Substitutions in a minibinder against a Bradyrhizobium DUF2971 domain-containing protein

The starting design was a 64-residue minibinder with this sequence: MYDEYFDDFTPEILYTILKLIEYLFAIDLGRGEEYKNDKEFRELVKKFPGVFKDFPEVLEKFKD

Its target was a DUF2971 domain-containing protein from Bradyrhizobium: MLYHYCTNHTFLSIIESRAIWLSDFTLSNDRLEGKWLRNLLVERCERENLYPALIERALKFFDLGASRLGAAGFCMSEEGDLLSQWRGYAGDGSGVSIGFSKEYLEALAGALLAQRSGEALSLHRIAYSREDQFNLVESILNDVVRAVKAGALDTGSILAPLEGERKVEVDSQFRNLTASFLSLHLVQYRAKNPAFSEEREWRLISHVLSYSTEESALGDLSKMNFRAGQDRLIPYRVLPLGEASLPRIAEVILGPKNITPSRYVNAALERYGWKDVSVRVSAASYR

Folding the sequences together gives this model.
Amino acid sequence: MLYHYCTNHTFLSIIESRAIWLSDFTLSNDRLEGKWLRNLLVERCERENLYPALIERALKFFDLGASRLGAAGFCMSEEGDLLSQWRGYAGDGSGVSIGFSKEYLEALAGALLAQRSGEALSLHRIAYSREDQFNLVESILNDVVRAVKAGALDTGSILAPLEGERKVEVDSQFRNLTASFLSLHLVQYRAKNPAFSEEREWRLISHVLSYSTEESALGDLSKMNFRAGQDRLIPYRVLPLGEASLPRIAEVILGPKNITPSRYVNAALERYGWKDVSVRVSAASYR
Amino acid sequence: MYDEYFDDFTPEILYTILKLIEYLFAIDLGRGEEYKNDKEFRELVKKFPGVFKDFPEVLEKFKD
């Protein structure tokens, strides 16, 4: 079971629309969101004793690619009744925690794969520890270093221009480096600042072109929408929670400050066609 | 490290993204002129203009 903490307004929106919103990952409270793996790249290059100017060139290359393949997602926790989550994401305990079936979410992602819809959707446990983050990218970083050492970033000079067999080799290594950096971009949102490890986060992730409002040749998910954030417009995509033989939502936990009678929550779920959803009250104590 | 999740992008769209990134790198390295006669790149720009939406100069340069 994976739990999404939210306001009562968001809860009603989800059950009424039978959909969830995959939001742009740049809204995280972590100012380094999406940059943790970049730090592992820097550290690896330094450990390999690459020249500082070469590292700077490699990072410029990496950063150029980062702006083209954004990600949107839906964040959940393994834990449905954490006080820190109630405070941070559920209106200071006045909201709810929605228990999604992990098995259903995996089946939904697999169904999109089987249809070859052109949208990439996957469910991942977030890596927090240095070891877990390193294990996530070790083979990719090996390929990056190999390509750079083989001359992927060589430009030649007026006196010794790239040509002949050397140019062919540099071009091959340049392509290998580009593929490795793309691979690193595709996994970068599967890591988060260790300071948030209590969250035990899982993400439903969709990779998208940044800031597109048109139906894209890249995907079949609904077109990009916008909602108001505190200090910016926030892009999101709508993911319908289609009917299945599996439960979609299995549990709703009322926050420690939520005064809604459980029978009203059951009535709302029934009104919008949700079956076999257990409703309970948080055991967390506010002091 | 990569799993079958990344096999779910249509291979052509993913390849087109790779080629855009390669072109942008090539410009930054002073090698952008190598692409002007690249027939494959021109065909990708024509087939998937949405990949190049934020680069109207690329769309214009390679539209033929």

All structures, and every judgment of whether binding rose, fell or held, were computed rather than measured.

The binder's first helix lay across a largely hydrophobic target surface that included F61, L64, F174, T178 and L182. Its N-terminal loop reached target A120, I140, S183 and L186. Binder D28, R31, E34 and D54 formed salt bridges with target K60, D171, K167 and R68, respectively. Each variant was built on the best design so far, called the baseline, and compared with it.

Given D3->S + F6->W, the model expected improved binding, and the pair entered the baseline. Binder F6 had rested on target L186, whereas W6 lay against A179 and L182 and hydrogen-bonded to S183. Binder S3 grazed that same serine, where D3 had held no steady contact. Tryptophan's broad ring and NH donor plausibly suited this mixed patch, though neither substitution was tested alone.

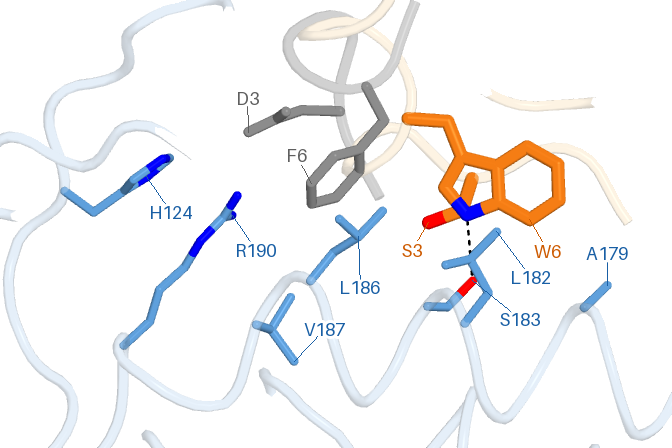
D3->S + F6->W, with old side chains in gray, new ones in orange and target residues, including A179, L182, S183 and L186, in blue. Throughout, dashed lines are the polar contacts of just the one model drawn; only those that persist from model to model count as bonds in the text.

The substitution V51->I left predicted binding about the same, and the baseline stood. The longer side chain reached target L209, while the valine had had no steady partner. However, binder D54 lost its salt bridge to target R68, so gains and losses may have cancelled.

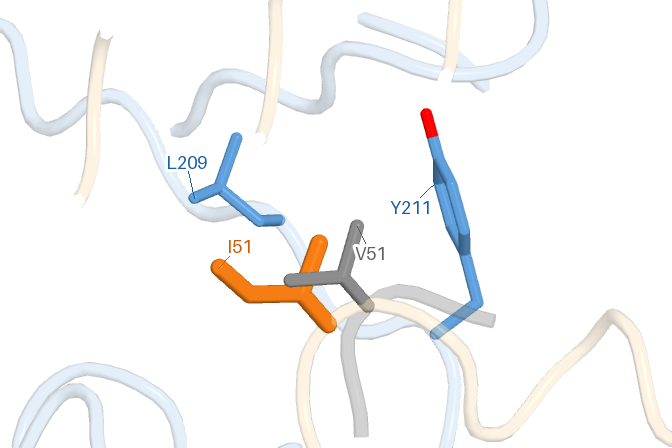
V51->I beside target L209 and Y211.

Introducing I21->L was predicted to raise binding greatly, and it was carried forward. In the first helix, binder I21 had touched target G65 and T178, whereas L21 settled against target L182, as did binder I17. A salt bridge also appeared between binder E12 and target R116. Leucine branches farther from the backbone than isoleucine, which probably suited both the helix and the shape of this hydrophobic site.

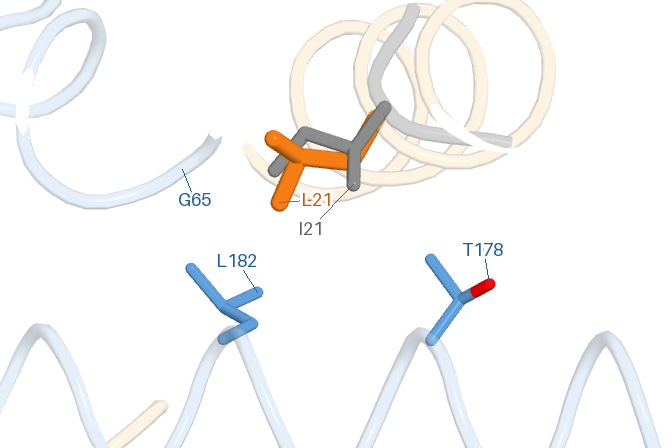
I21->L among target G65, T178 and L182.

Against the baseline, the L29->P variant lost heavily on predicted affinity and was dropped. At the end of the first helix, binder L29 had nestled among target R57, F61, L153, T155 and F174, of which proline kept only T155. Neighbouring binder D28 also lost its bonds to target R57. Proline likely both underfilled the pocket and distorted the helix end.

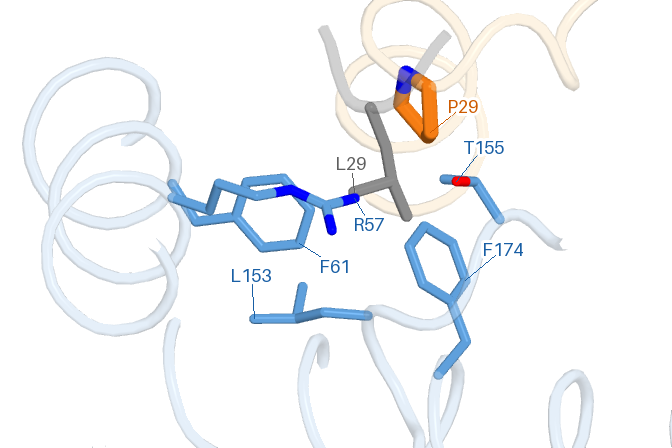
L29->P with target R57, F61, L153, T155 and F174.

Variant L18->Y + E22->N behaved in the model much like the baseline and was not kept. Binder Y18 gave up leucine's contact with target L182, retained A179 and added T178 and a hydrogen bond to the R175 backbone. Binder N22 stayed on target F174 but exchanged R175 for a hydrogen bond to T178. The new polar contacts seemed only to replace what was lost.

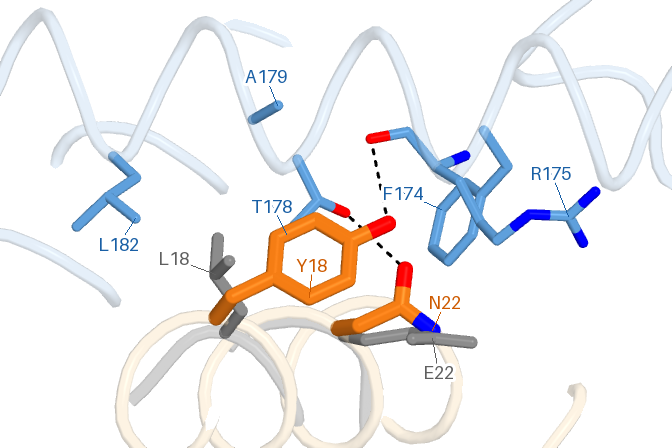
L18->Y + E22->N facing target F174, R175, T178, A179 and L182.

After D7->K, the binder was expected to bind as before, so the baseline was unchanged. Either side chain at this loop position only brushed target L113, which may explain why reversing the charge mattered so little.

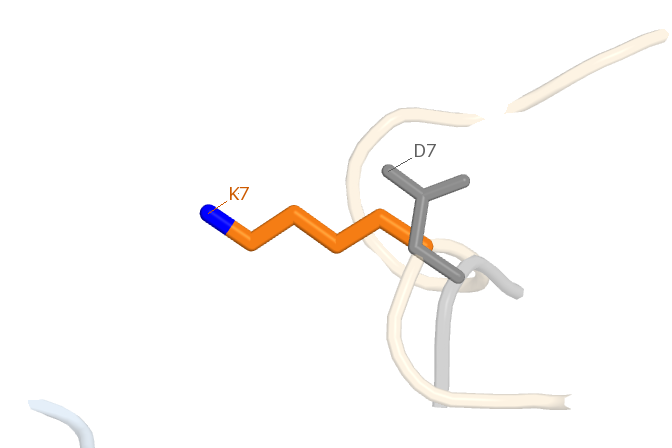
D7->K, with no target residue close enough to be drawn.

Given D8->P + F9->M, the model expected essentially unaltered binding, and the pair was set aside. Binder P8 lay against target A120 and S122 without aspartate's hydrogen bond to the serine. Binder M9 kept target L186 but lost the aromatic ring's contacts with A120 and H207. A new contact between binder I13 and target L218 may have compensated.

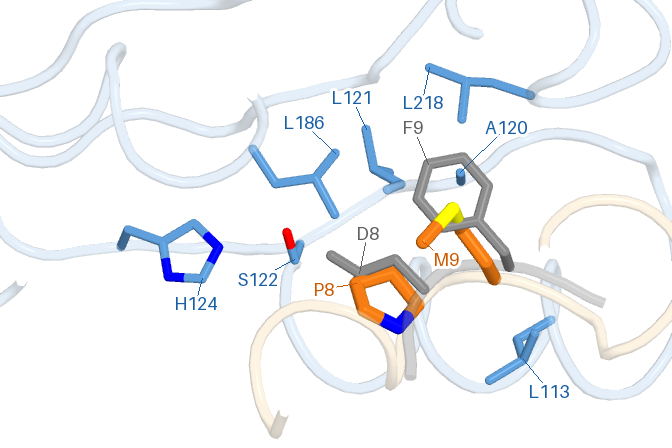
D8->P + F9->M near target A120, S122, L186 and L218.

The binder was changed by Y5->M + R31->Y, and the computed outcome was a decline in binding, so neither was kept. Binder M5 retained hydrophobic contacts but lost tyrosine's hydrogen bond to the target L136 backbone and its contact with R190. In the second helix, binder Y31 still touched target T155 but lacked arginine's salt bridge to D171. Either polar loss could have contributed.

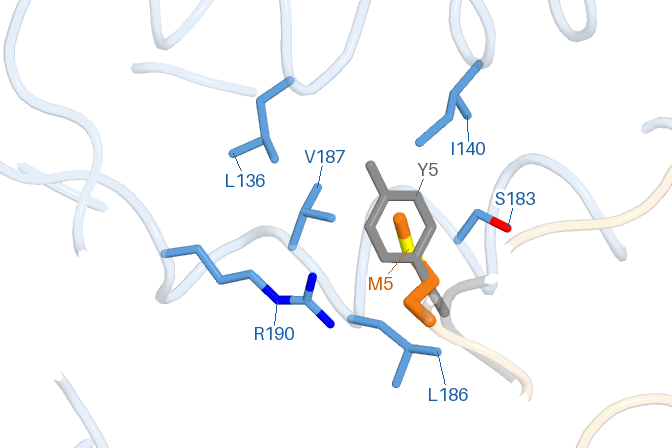
Y5->M among target L136, I140, L186, V187 and R190.

Introducing T16->P + V51->N was predicted to lower binding, and the baseline stayed. Binder V51 had leaned on target R68 and made a backbone hydrogen bond to it, while N51 merely skimmed target L209, S210 and Y211. Binder position 16 had no steady contact in either form, but proline could have strained the first helix. The two effects were not separated.

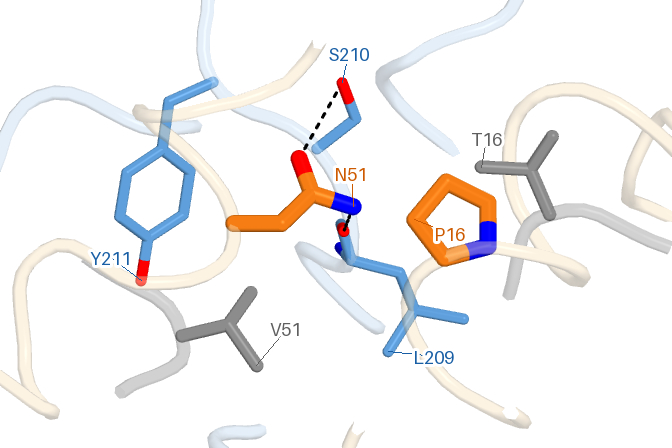
T16->P + V51->N with target L209, S210 and Y211, the old binder laid onto the new pose.

Against the baseline, the D7->K + D8->P + D28->A + P49->Q variant won on predicted affinity and became the new baseline. The contacts did not explain this. Binder A28 still touched target K60 but gave up aspartate's salt bridges to R57 and K60, and binder P8 lost the hydrogen bond to target S122. Binder position 7 remained marginal and position 49 had no steady partner. Removing three aspartates may have helped through overall charge or a lower cost of shedding water, but no single substitution could be credited.

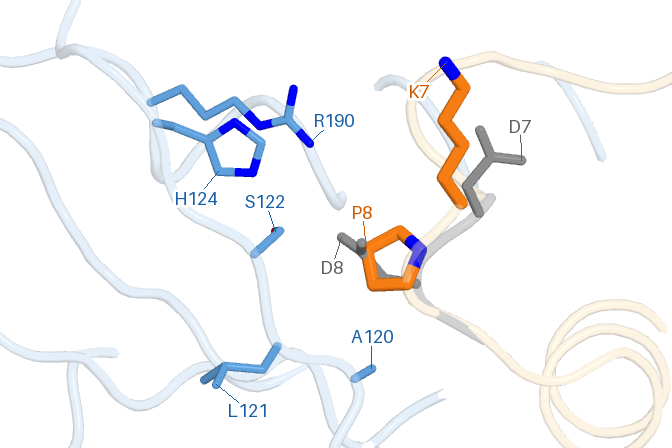
D7->K + D8->P near target A120, L121, S122, H124 and R190.

Variant T10->E behaved as roughly the baseline's equal in predicted binding and was not adopted. Binder E10 kept threonine's contact with target R116, reached L113 and hydrogen-bonded to the backbone of S117 and G118. Such bonds to a loop may gain little over bonds to water, and binder V51 meanwhile lost its packing against target R68.

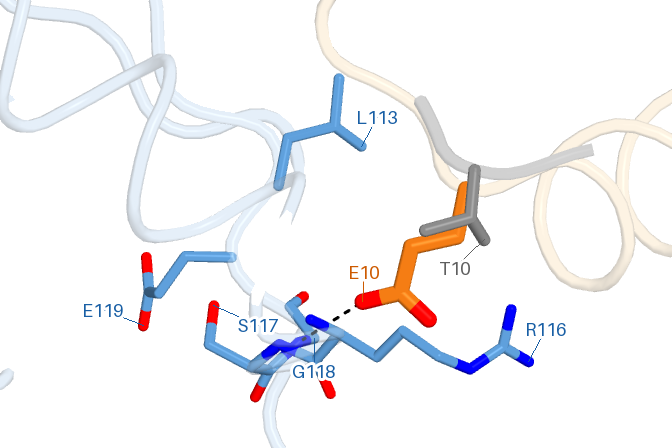
T10->E beside target L113, R116, S117 and G118.

After R31->W, the binder was expected to bind far more loosely, and arginine was retained. Binder R31 had paired with target D171 despite the nearby positive charge of K167. Tryptophan made only glancing contact with target D154, L162, V170 and D171, and binder A28 and L29 slipped off target K60 and L153, respectively. As the earlier tyrosine variant had also suggested, an aromatic ring seemed a poor replacement for this salt bridge.

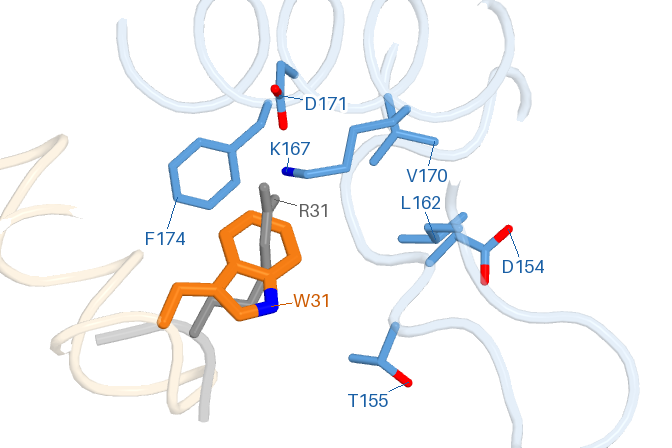
R31->W with target D154, L162, K167, V170 and D171.

Given A26->W + E34->Y, the model expected diminished binding, and the baseline held. Binder W26 found no partner beyond target F174, which alanine already touched, and binder L29 lost target R57 and L153. Binder Y34 gave up glutamate's salt bridge to target K167 and hardly reached L162. Crowding near the leucine, the lost charge pair or both may have been responsible.

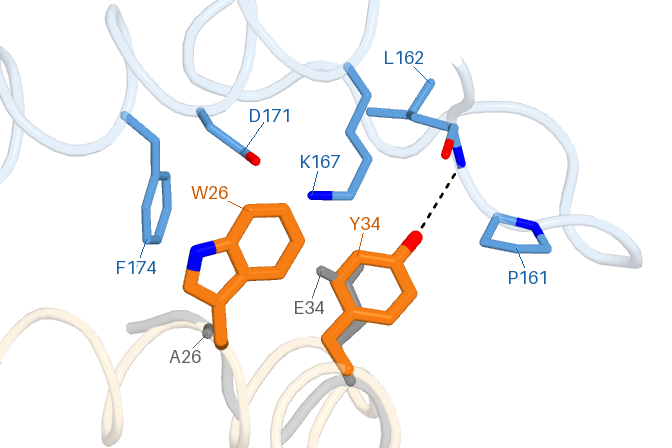
A26->W + E34->Y near target L162, K167, D171 and F174.

The change K7->G + L20->M + A28->K + F55->D brought a steep decline in computed binding and was discarded. Binder K28 lay on target F61 and L64 instead of K60, and binder M20 made firmer contact with target L209. Binder G7 stayed peripheral, and D55 lost phenylalanine's faint contact with target L64. These modest shifts did not account for the drop. A lysine near target R57 and K60 could have been repelled, or losing F55 could have loosened the binder's own fold.

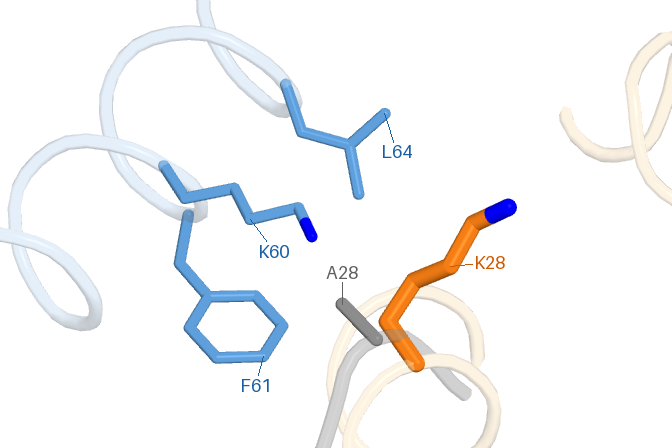
A28->K beside target K60, F61 and L64.

Introducing T10->D + L14->S + L21->E + F48->L was predicted to lower binding sharply, and none was kept. Binder E21 gained a salt bridge to target R68 but placed a charge against hydrophobic L182. Binder S14 and L48 lost touch with target L182 and L209, respectively, and binder D10 scarcely reached target R116. Making the helix face polar was a plausible cause, although no substitution was isolated.

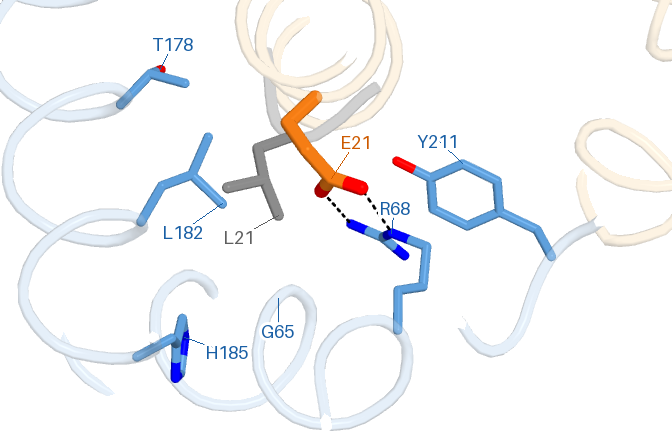
L21->E among target G65, R68, T178, L182 and H185.

The best design overall carried D3->S + F6->W + D7->K + D8->P + I21->L + D28->A + P49->Q. It was predicted to bind far better than the start, with a confidently modelled interface.

Its sequence was: MYSEYWKPFTPEILYTILKLLEYLFAIALGRGEEYKNDKEFRELVKKFQGVFKDFPEVLEKFKD

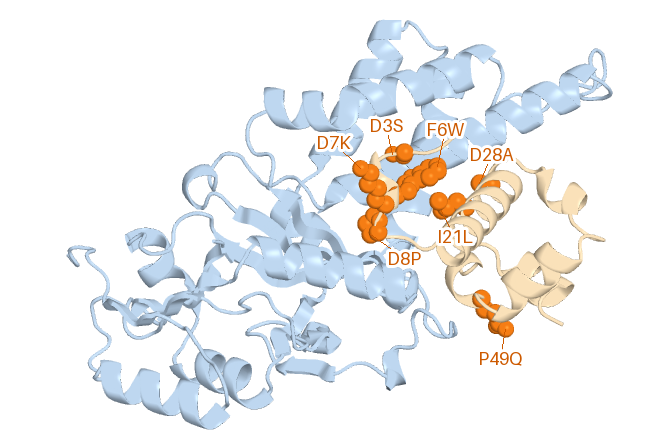
The whole final complex, with the target in pale blue, the binder in pale orange and side chains that differ from the start as orange spheres.

Against this target, the predictions favored a helix with a well-fitted hydrophobic face. Leucine at binder position 21, against target L182, and leucine at 29, in the pocket around target F61, L153 and F174, had the clearest support. Between them, binder F25 lay on target F61, F174 and F181, though it was never varied. In the N-terminal loop, the favored designs had aromatic side chains that also hydrogen-bond, binder Y5 to the target L136 backbone and binder W6 to target S183, on evidence from paired substitutions. In the second helix they had arginine at 31 facing target D171 and, less certainly, glutamate at 34 facing target K167.

The predictions tolerated the substitutions at binder positions 18 and 22 and several at 7 to 10, but extra hydrogen bonds alone brought no gain. They disfavored variants that put proline in the first helix, polar or charged residues on its hydrophobic face, or aromatic rings in place of the second helix's salt bridges.